# Designing an antibody Fv against a head decoration protein

Target, head decoration protein from Negativicutes: MAELVNAINTFTYDNLIGSTEPAAILHNETIVSGSGKLSRGSVLGKITASGKLTLANSTKTDGSQTGNCILAEDVDATSADVVAPVYVTGTFNREALTFGGTDTAAAHEDALRNLNIYLTSIQ

Starting Fv, numbered sequentially along each chain: VH: QVQLVQSGAEVKKPGASVKVSCKASGYDFLQSFFHWVRQAPGQGLEWMGRIIVQLVLPKYAPRLQDRVTMTRDTSTSTVYMELSSLRSEDTAVYYCARELLFRPMDYWGQGTTVTVSS VL: DVVMTQSPLSLPVTLGQPASISCKSSQSLVFSNGNSSLHWFQQRPGQSPRRLIYKASNRASGVPDRFSGSGSGTDFTLKISRVEAEDVGVYYCMQSVGGLGTFGQGTRLEIK

The predicted pose of the binder on its target:
């Protein structure tokens, strides 16, 4: 049986959440068809023309080049738009994040911070 | 520490409805997703649906979506599953299970037996 | 939509010997981070299910290291390196794509 020390249970979450403060806040948003199979922890950018989300990739010019939110559950948006929960606020472990292209957290960290999404590291 | 405590056994007639509660203890209720899973006698597990507590956003198994409703009450840290138009094949043990932060079904309730008989 | 197929459905095993359970998905479960959206659960007689493995190969807290998961895409395996008496029960794989769950039929593990 899984038995956890109470203090550890109070402050320990999965690898994605880096801190309990500020509290992670969810919104429901649309991921555009053609985005593929995206995992929890995918950093999403917002396409300006449609307001829909796709994997953030700094090489884009449609608005999705800038990280906007973090996907909260695995989704398959290969052939249809998908409504999905996303984090719009919180503190997250940068090692758990996924980006488009060859991006790393460095490409998106400042933009996310300006939206009250903070990155930390598992030390 | 997380505990999921479900409401007691129910006996229902065909055509009635049942509402099963699942009370969570622990401080992560708003960050939790809750699943409902049922198991008919001698059968395997059947996923019924899940609710995202913070968004009150349910998703239901297509077979059940016309008859199932999932809700929550944050003031009591309780999630609910209501199944309407009951049939004898709805006789099962109904489980709630928590998904905390993308680890599906890490804690399960004790189960609620629902018997549908004429 | 996604069909999860387990084999065998009944698995008699001698105490102390290894056991292996297969789960196949009708669609690939691999996502952008390379993980597969497949999980394993154990239900002992008369008890609620409990999670053993999440995301194909990650052992849940408190699960003995004799349990391991492997596989990717459509083919997955749960292994028990040395079966103990308390391992008797039914084992289920489950996929969780898009917040929708689908269980396999279950594999009943029994001691010979």

All structures and binding outcomes here are predicted, not measured.

## 1. VH/VL variant with VL S32N

Is the VL S32N variant predicted to bind more tightly or more loosely than the starting design?

Result: More tightly. Asparagine keeps serine's contacts with target K37, L38, S39 and S42 and adds a hydrogen bond to the S39 side chain. That bond may help in this setting, although the pose also shifts. This variant becomes the parent sequence.

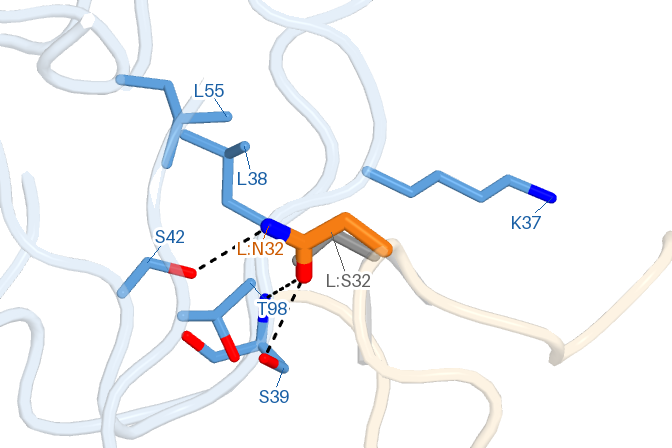
VL S32N beside target K37, L38, S39 and S42, with the old side chain gray, the new one orange and the target blue. Dashes in these pictures mark polar contacts in a single prediction; only those that persist from model to model count as bonds in the text.

## 2. VH I52A

What does VH I52A do to predicted affinity?

Result: Nothing meaningful. Alanine loses isoleucine's packing against target P85, but the binder shifts and VH F33 reaches that proline, perhaps compensating. The parent sequence stays.

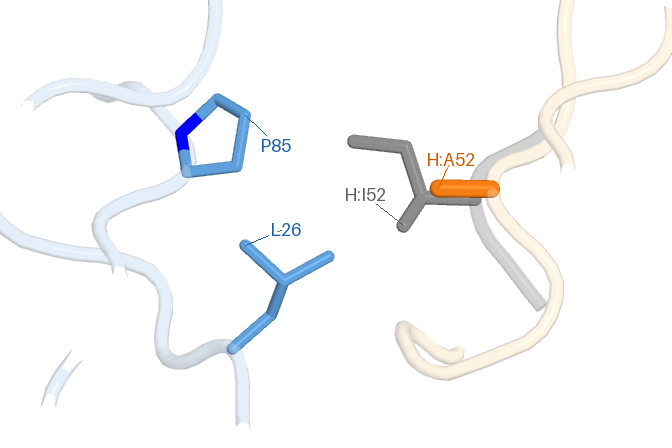
VH I52A with target L26 and P85.

## 3. VH R103N and VL S37D

Do VH R103N and VL S37D together improve or spoil modelled binding?

Result: Seemingly neither. VH N103 rests against target Y13, which arginine only grazed. VL D37 replaces a hydrogen bond to target D74 with a nearby like charge. As the pose moves, VH L100 meets target F11 and VH F102 meets target D74, so gains and losses may cancel. Neither swap is kept.

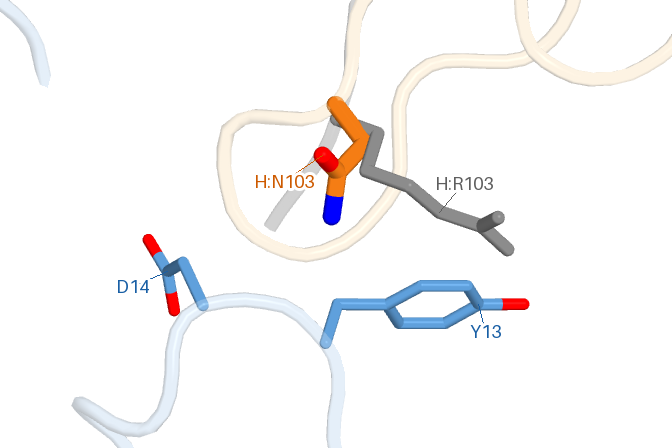
VH R103N with target Y13 and D14.

## 4. VH L57T

Does VH L57T weaken the predicted interaction?

Result: No, it tightens. Leucine only brushed target N28, and the smaller, polar threonine makes no lasting contact. The benefit may be indirect, since the binder resettles with VH L55 against target N28. The swap is carried forward.

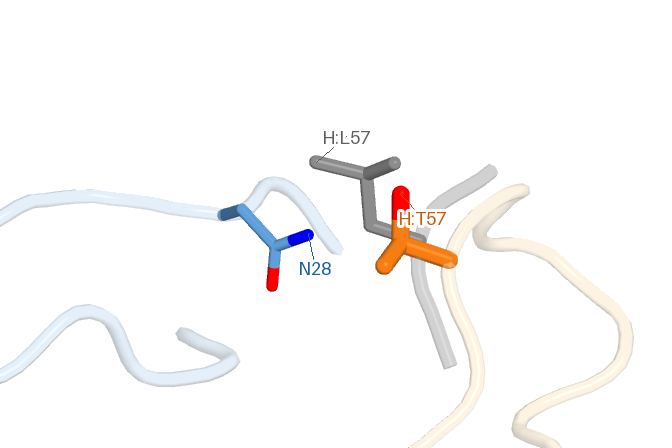
VH L57T with target N28.

## 5. VH Q54E, VL F31Y and VL N32S

True or false: combining VH Q54E, VL F31Y and VL N32S weakens predicted binding.

Result: True, by a wide margin. VH E54 still contacts target L26 but loses the hydrogen bond to the target A24 backbone, plausibly because glutamate lacks glutamine's amide donor. VL Y31 covers the same residues as phenylalanine, while VL S32 loses the bond to target S42. The backbone bond between VL G98 and target D74 also disappears. No single swap can be blamed, and all are dropped.

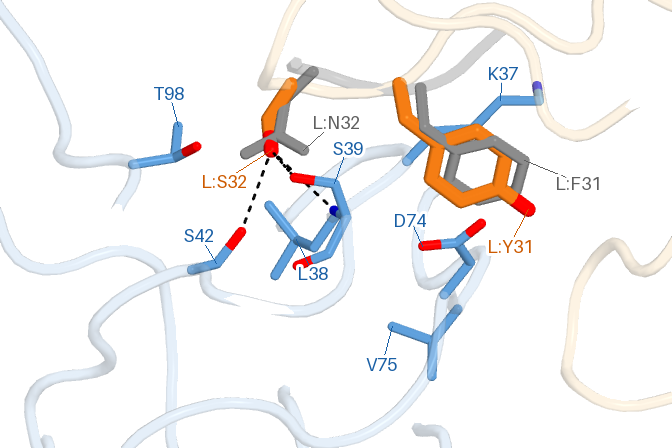
VL F31Y and N32S with target K37, L38, S39, S42, D74 and V75.

## 6. VH F34M, VL S96E and VL G98N

With VH F34M, VL S96E and VL G98N, is computed binding tighter or looser than for the parent sequence?

Result: Tighter. VL N98 keeps glycine's backbone bond to target D74, adds a hydrogen bond to the target D76 backbone, and lies against target D76 and V82. Neither residue at VH 34 holds a target contact, and VL E96 brings a like charge near target E73. Asparagine's reach is a plausible explanation, though this variant does not isolate it. All three swaps are kept.

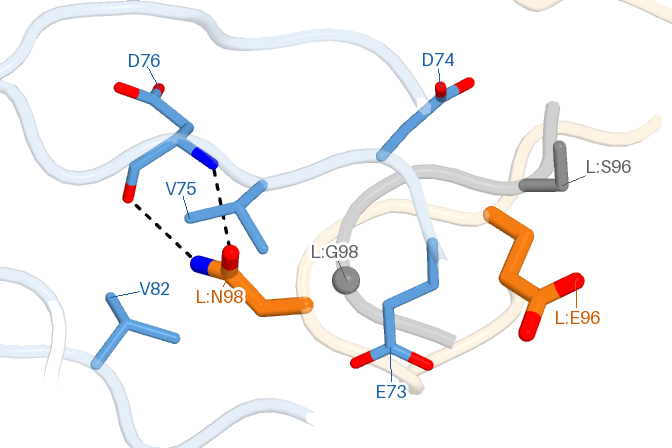
VL G98N and S96E with target E73, D74, D76 and V82.

## 7. VH L101F

How does VH L101F affect expected affinity?

Result: It holds steady. Phenylalanine retains contact with target I17 and adds Y13, but the backbone hydrogen bond to target R40 is lost, perhaps an even trade. Leucine stays.

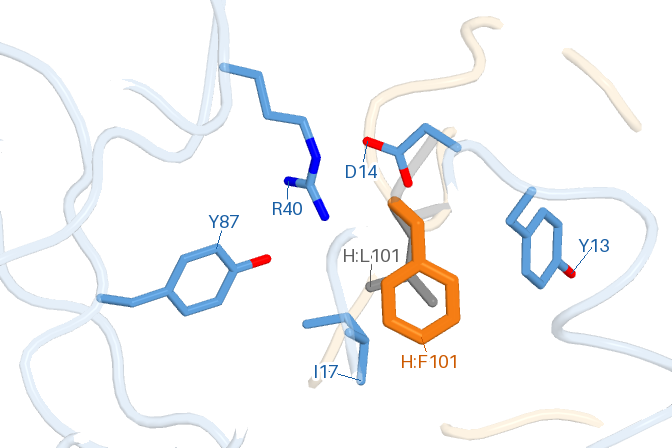
VH L101F with target Y13, I17 and R40.

## 8. VH E99S and VL V30L

Do VH E99S and VL V30L tend to help or hurt predicted binding?

Result: They help. Neither residue at VH 99 steadily engages the target, and VL L30, like valine, only skims target K37. Elsewhere, VH F33 gains packing with target P85 and VL N33 with target T98. The swapped residues' own contacts do not explain the gain. Both swaps enter the parent sequence.

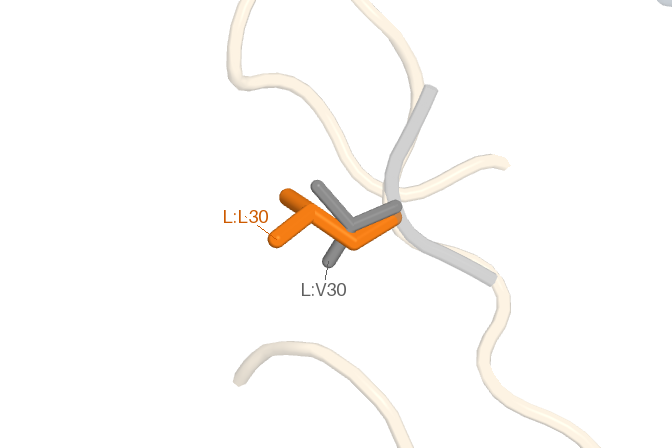
VL V30L, with the old binder overlaid on the new pose and no target residue near enough to draw.

## 9. VL N32S and VL N98G

Do VL N32S and VL N98G weaken the modelled interaction?

Result: Yes. The pose shifts, and both positions keep only their backbone bonds, to target K37 and D74 respectively. VL S32 gives up target L38, S39 and S42, while VL G98, lacking a side chain, gives up target D76 and V82. The parent sequence retains both asparagines.

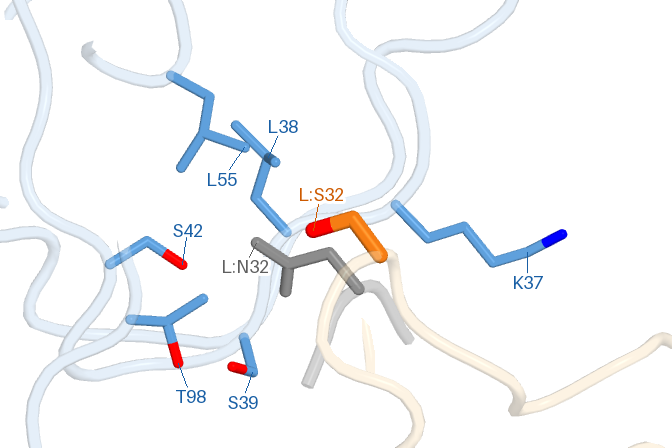
VL N32S with target K37, L38, S39 and S42.

## 10. VH G26Y

True or false: VH G26Y is predicted to make a weaker binder.

Result: False; binding barely shifts. Neither glycine nor tyrosine makes a stable target contact, so the added ring appears to have nothing to grip. The swap is set aside.

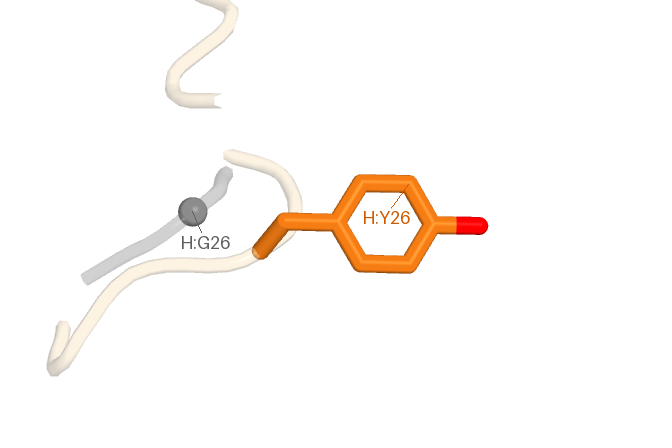
VH G26Y, with no target residue near enough to draw.

## 11. VL S28D, VL F31R and VL V97S

Is the variant with VL S28D, F31R and V97S expected to bind more tightly or more loosely?

Result: More loosely. VL D28 loses the backbone hydrogen bond to target K37, and VL S97 only grazes target D76, where valine packed. VL R31 keeps phenylalanine's partners and even bonds to the target V75 backbone, but its charge may fit poorly beside nonpolar target L38 and V75. The effects cannot be separated, and no swap is kept.

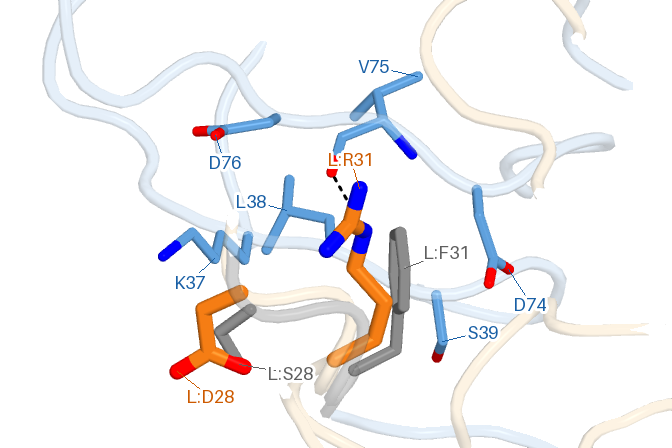
VL F31R and S28D with target K37, L38, D74 and V75, the old binder overlaid on the new pose.

## 12. VH R50G

What does VH R50G do to computed affinity?

Result: Lowers it. Glycine removes arginine's salt bridge to target E73. VH K59 pairs with that glutamate in the shifted pose, apparently without making up the loss, and contacts from VH F33 to target P85 and VH T57 to target N28 vanish. Arginine stays.

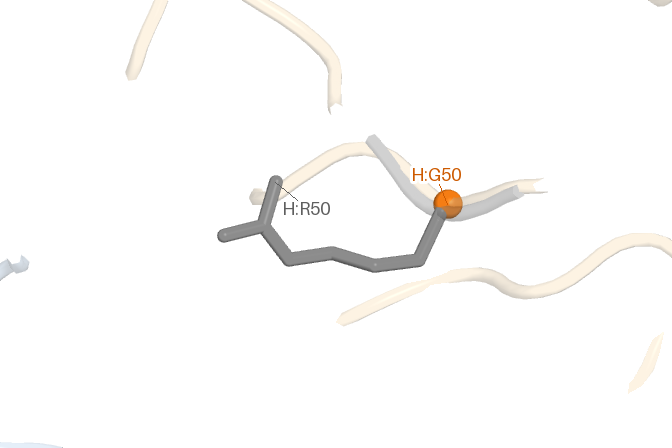
VH R50G, with the old binder overlaid on the new pose and no target residue near enough to draw.

## 13. VL N32H

Does VL N32H improve or spoil predicted binding?

Result: It seems to do neither. Histidine keeps the contacts with target K37 and L38 but exchanges hydrogen bonds to target S39 and S42 for packing against target L55 as the pose adjusts. The ring may repay the lost bonds. The parent sequence is unchanged.

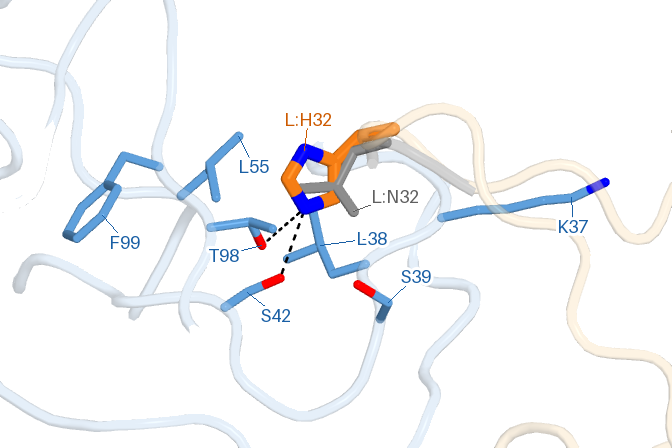
VL N32H with target K37, L38, S39, S42 and L55.

## 14. VH L30I and VH P58T

Do VH L30I and VH P58T weaken the computed interaction?

Result: No, it is essentially unaffected. Neither position holds the target before or after. Elsewhere, VH R103 gains a hydrogen bond to the target Y13 backbone, while VH T57 loses its bond to target N28. Neither swap is adopted.

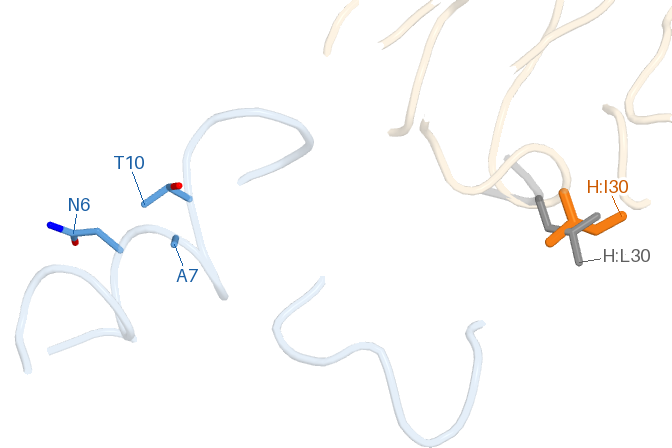
VH L30I with target N6, A7 and T10.

## 15. VL N32S

True or false: VL N32S alone weakens predicted binding.

Result: False; it hardly changes. Serine loses target L38, S39 and S42 but keeps the backbone pairing with target K37 and adds a side-chain bond to that backbone. Asparagine's earlier advantage therefore seems to depend on context. Variant 9 differs from this one only by VL N98G, which points to that swap as the reason it fared worse. The parent sequence stays.

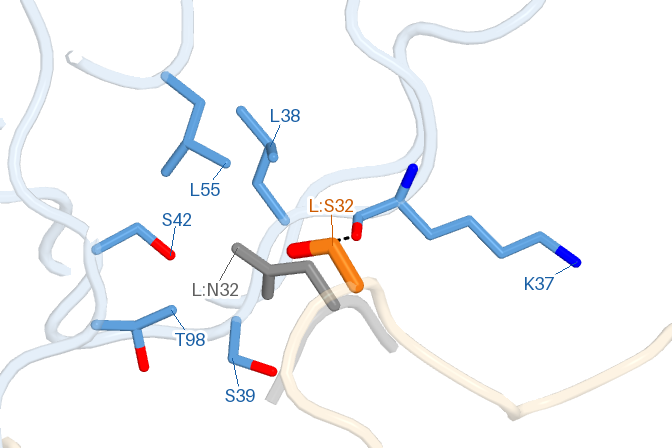
VL N32S with target K37, L38, S39 and S42.

## 16. VH I52F

Is the VH I52F variant modelled as a tighter or a looser binder than the parent sequence?

Result: Looser. Phenylalanine keeps target P85 and also reaches target L26 and E73. However, the pose moves, separating VH F33 from target P85 and VH T57 from target N28. Since alanine was tolerated here, excess bulk is a likely cause. The swap is dropped.

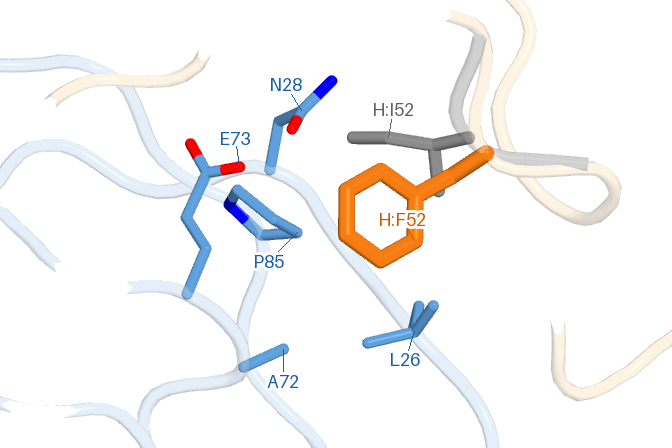
VH I52F with target L26, N28, E73 and P85.

## The resulting design and what the target favors

The best design is variant 8, predicted to bind far better than the start. It carries VH F34M, L57T and E99S with VL V30L, S32N, S96E and G98N.

Final sequence: VH: QVQLVQSGAEVKKPGASVKVSCKASGYDFLQSFMHWVRQAPGQGLEWMGRIIVQLVTPKYAPRLQDRVTMTRDTSTSTVYMELSSLRSEDTAVYYCARSLLFRPMDYWGQGTTVTVSS VL: DVVMTQSPLSLPVTLGQPASISCKSSQSLLFNNGNSSLHWFQQRPGQSPRRLIYKASNRASGVPDRFSGSGSGTDFTLKISRVEAEDVGVYYCMQEVNGLGTFGQGTRLEIK

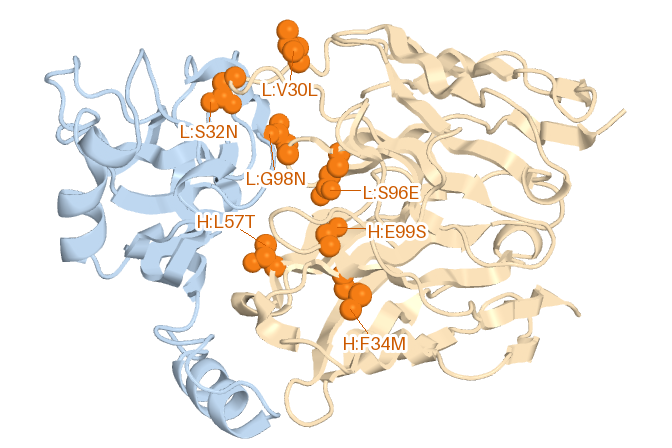
The final complex, with the target pale blue, the binder pale orange and side chains that differ from the start as orange spheres.

In VL, the predictions favor backbone hydrogen bonds to target K37 and D74, supported by side chains that reach their neighbors. Asparagine at VL 98, extending to target D76 and V82, has the clearest support. VL F31 spans target K37 to S39 and D74 to V75, while VL 32 accepts asparagine, histidine or serine in the final background.

In VH, they favor a positive R50 opposite target E73 and a modest nonpolar side chain at position 52, near target P85. VH F33 and L55 cover target L26, the amide of VH Q54 bonds to nearby target backbone, and hydrophobic VH L101 and F102 lie against target R40.

The predictions argue against glycine at VH 50 or VL 98 and a bulky ring at VH 52. They also suggest caution with new charges at VH 54, VL 28 or VL 31, tyrosine at VL 31 and serine at VL 97, although these fared poorly as parts of combinations and were never tested alone.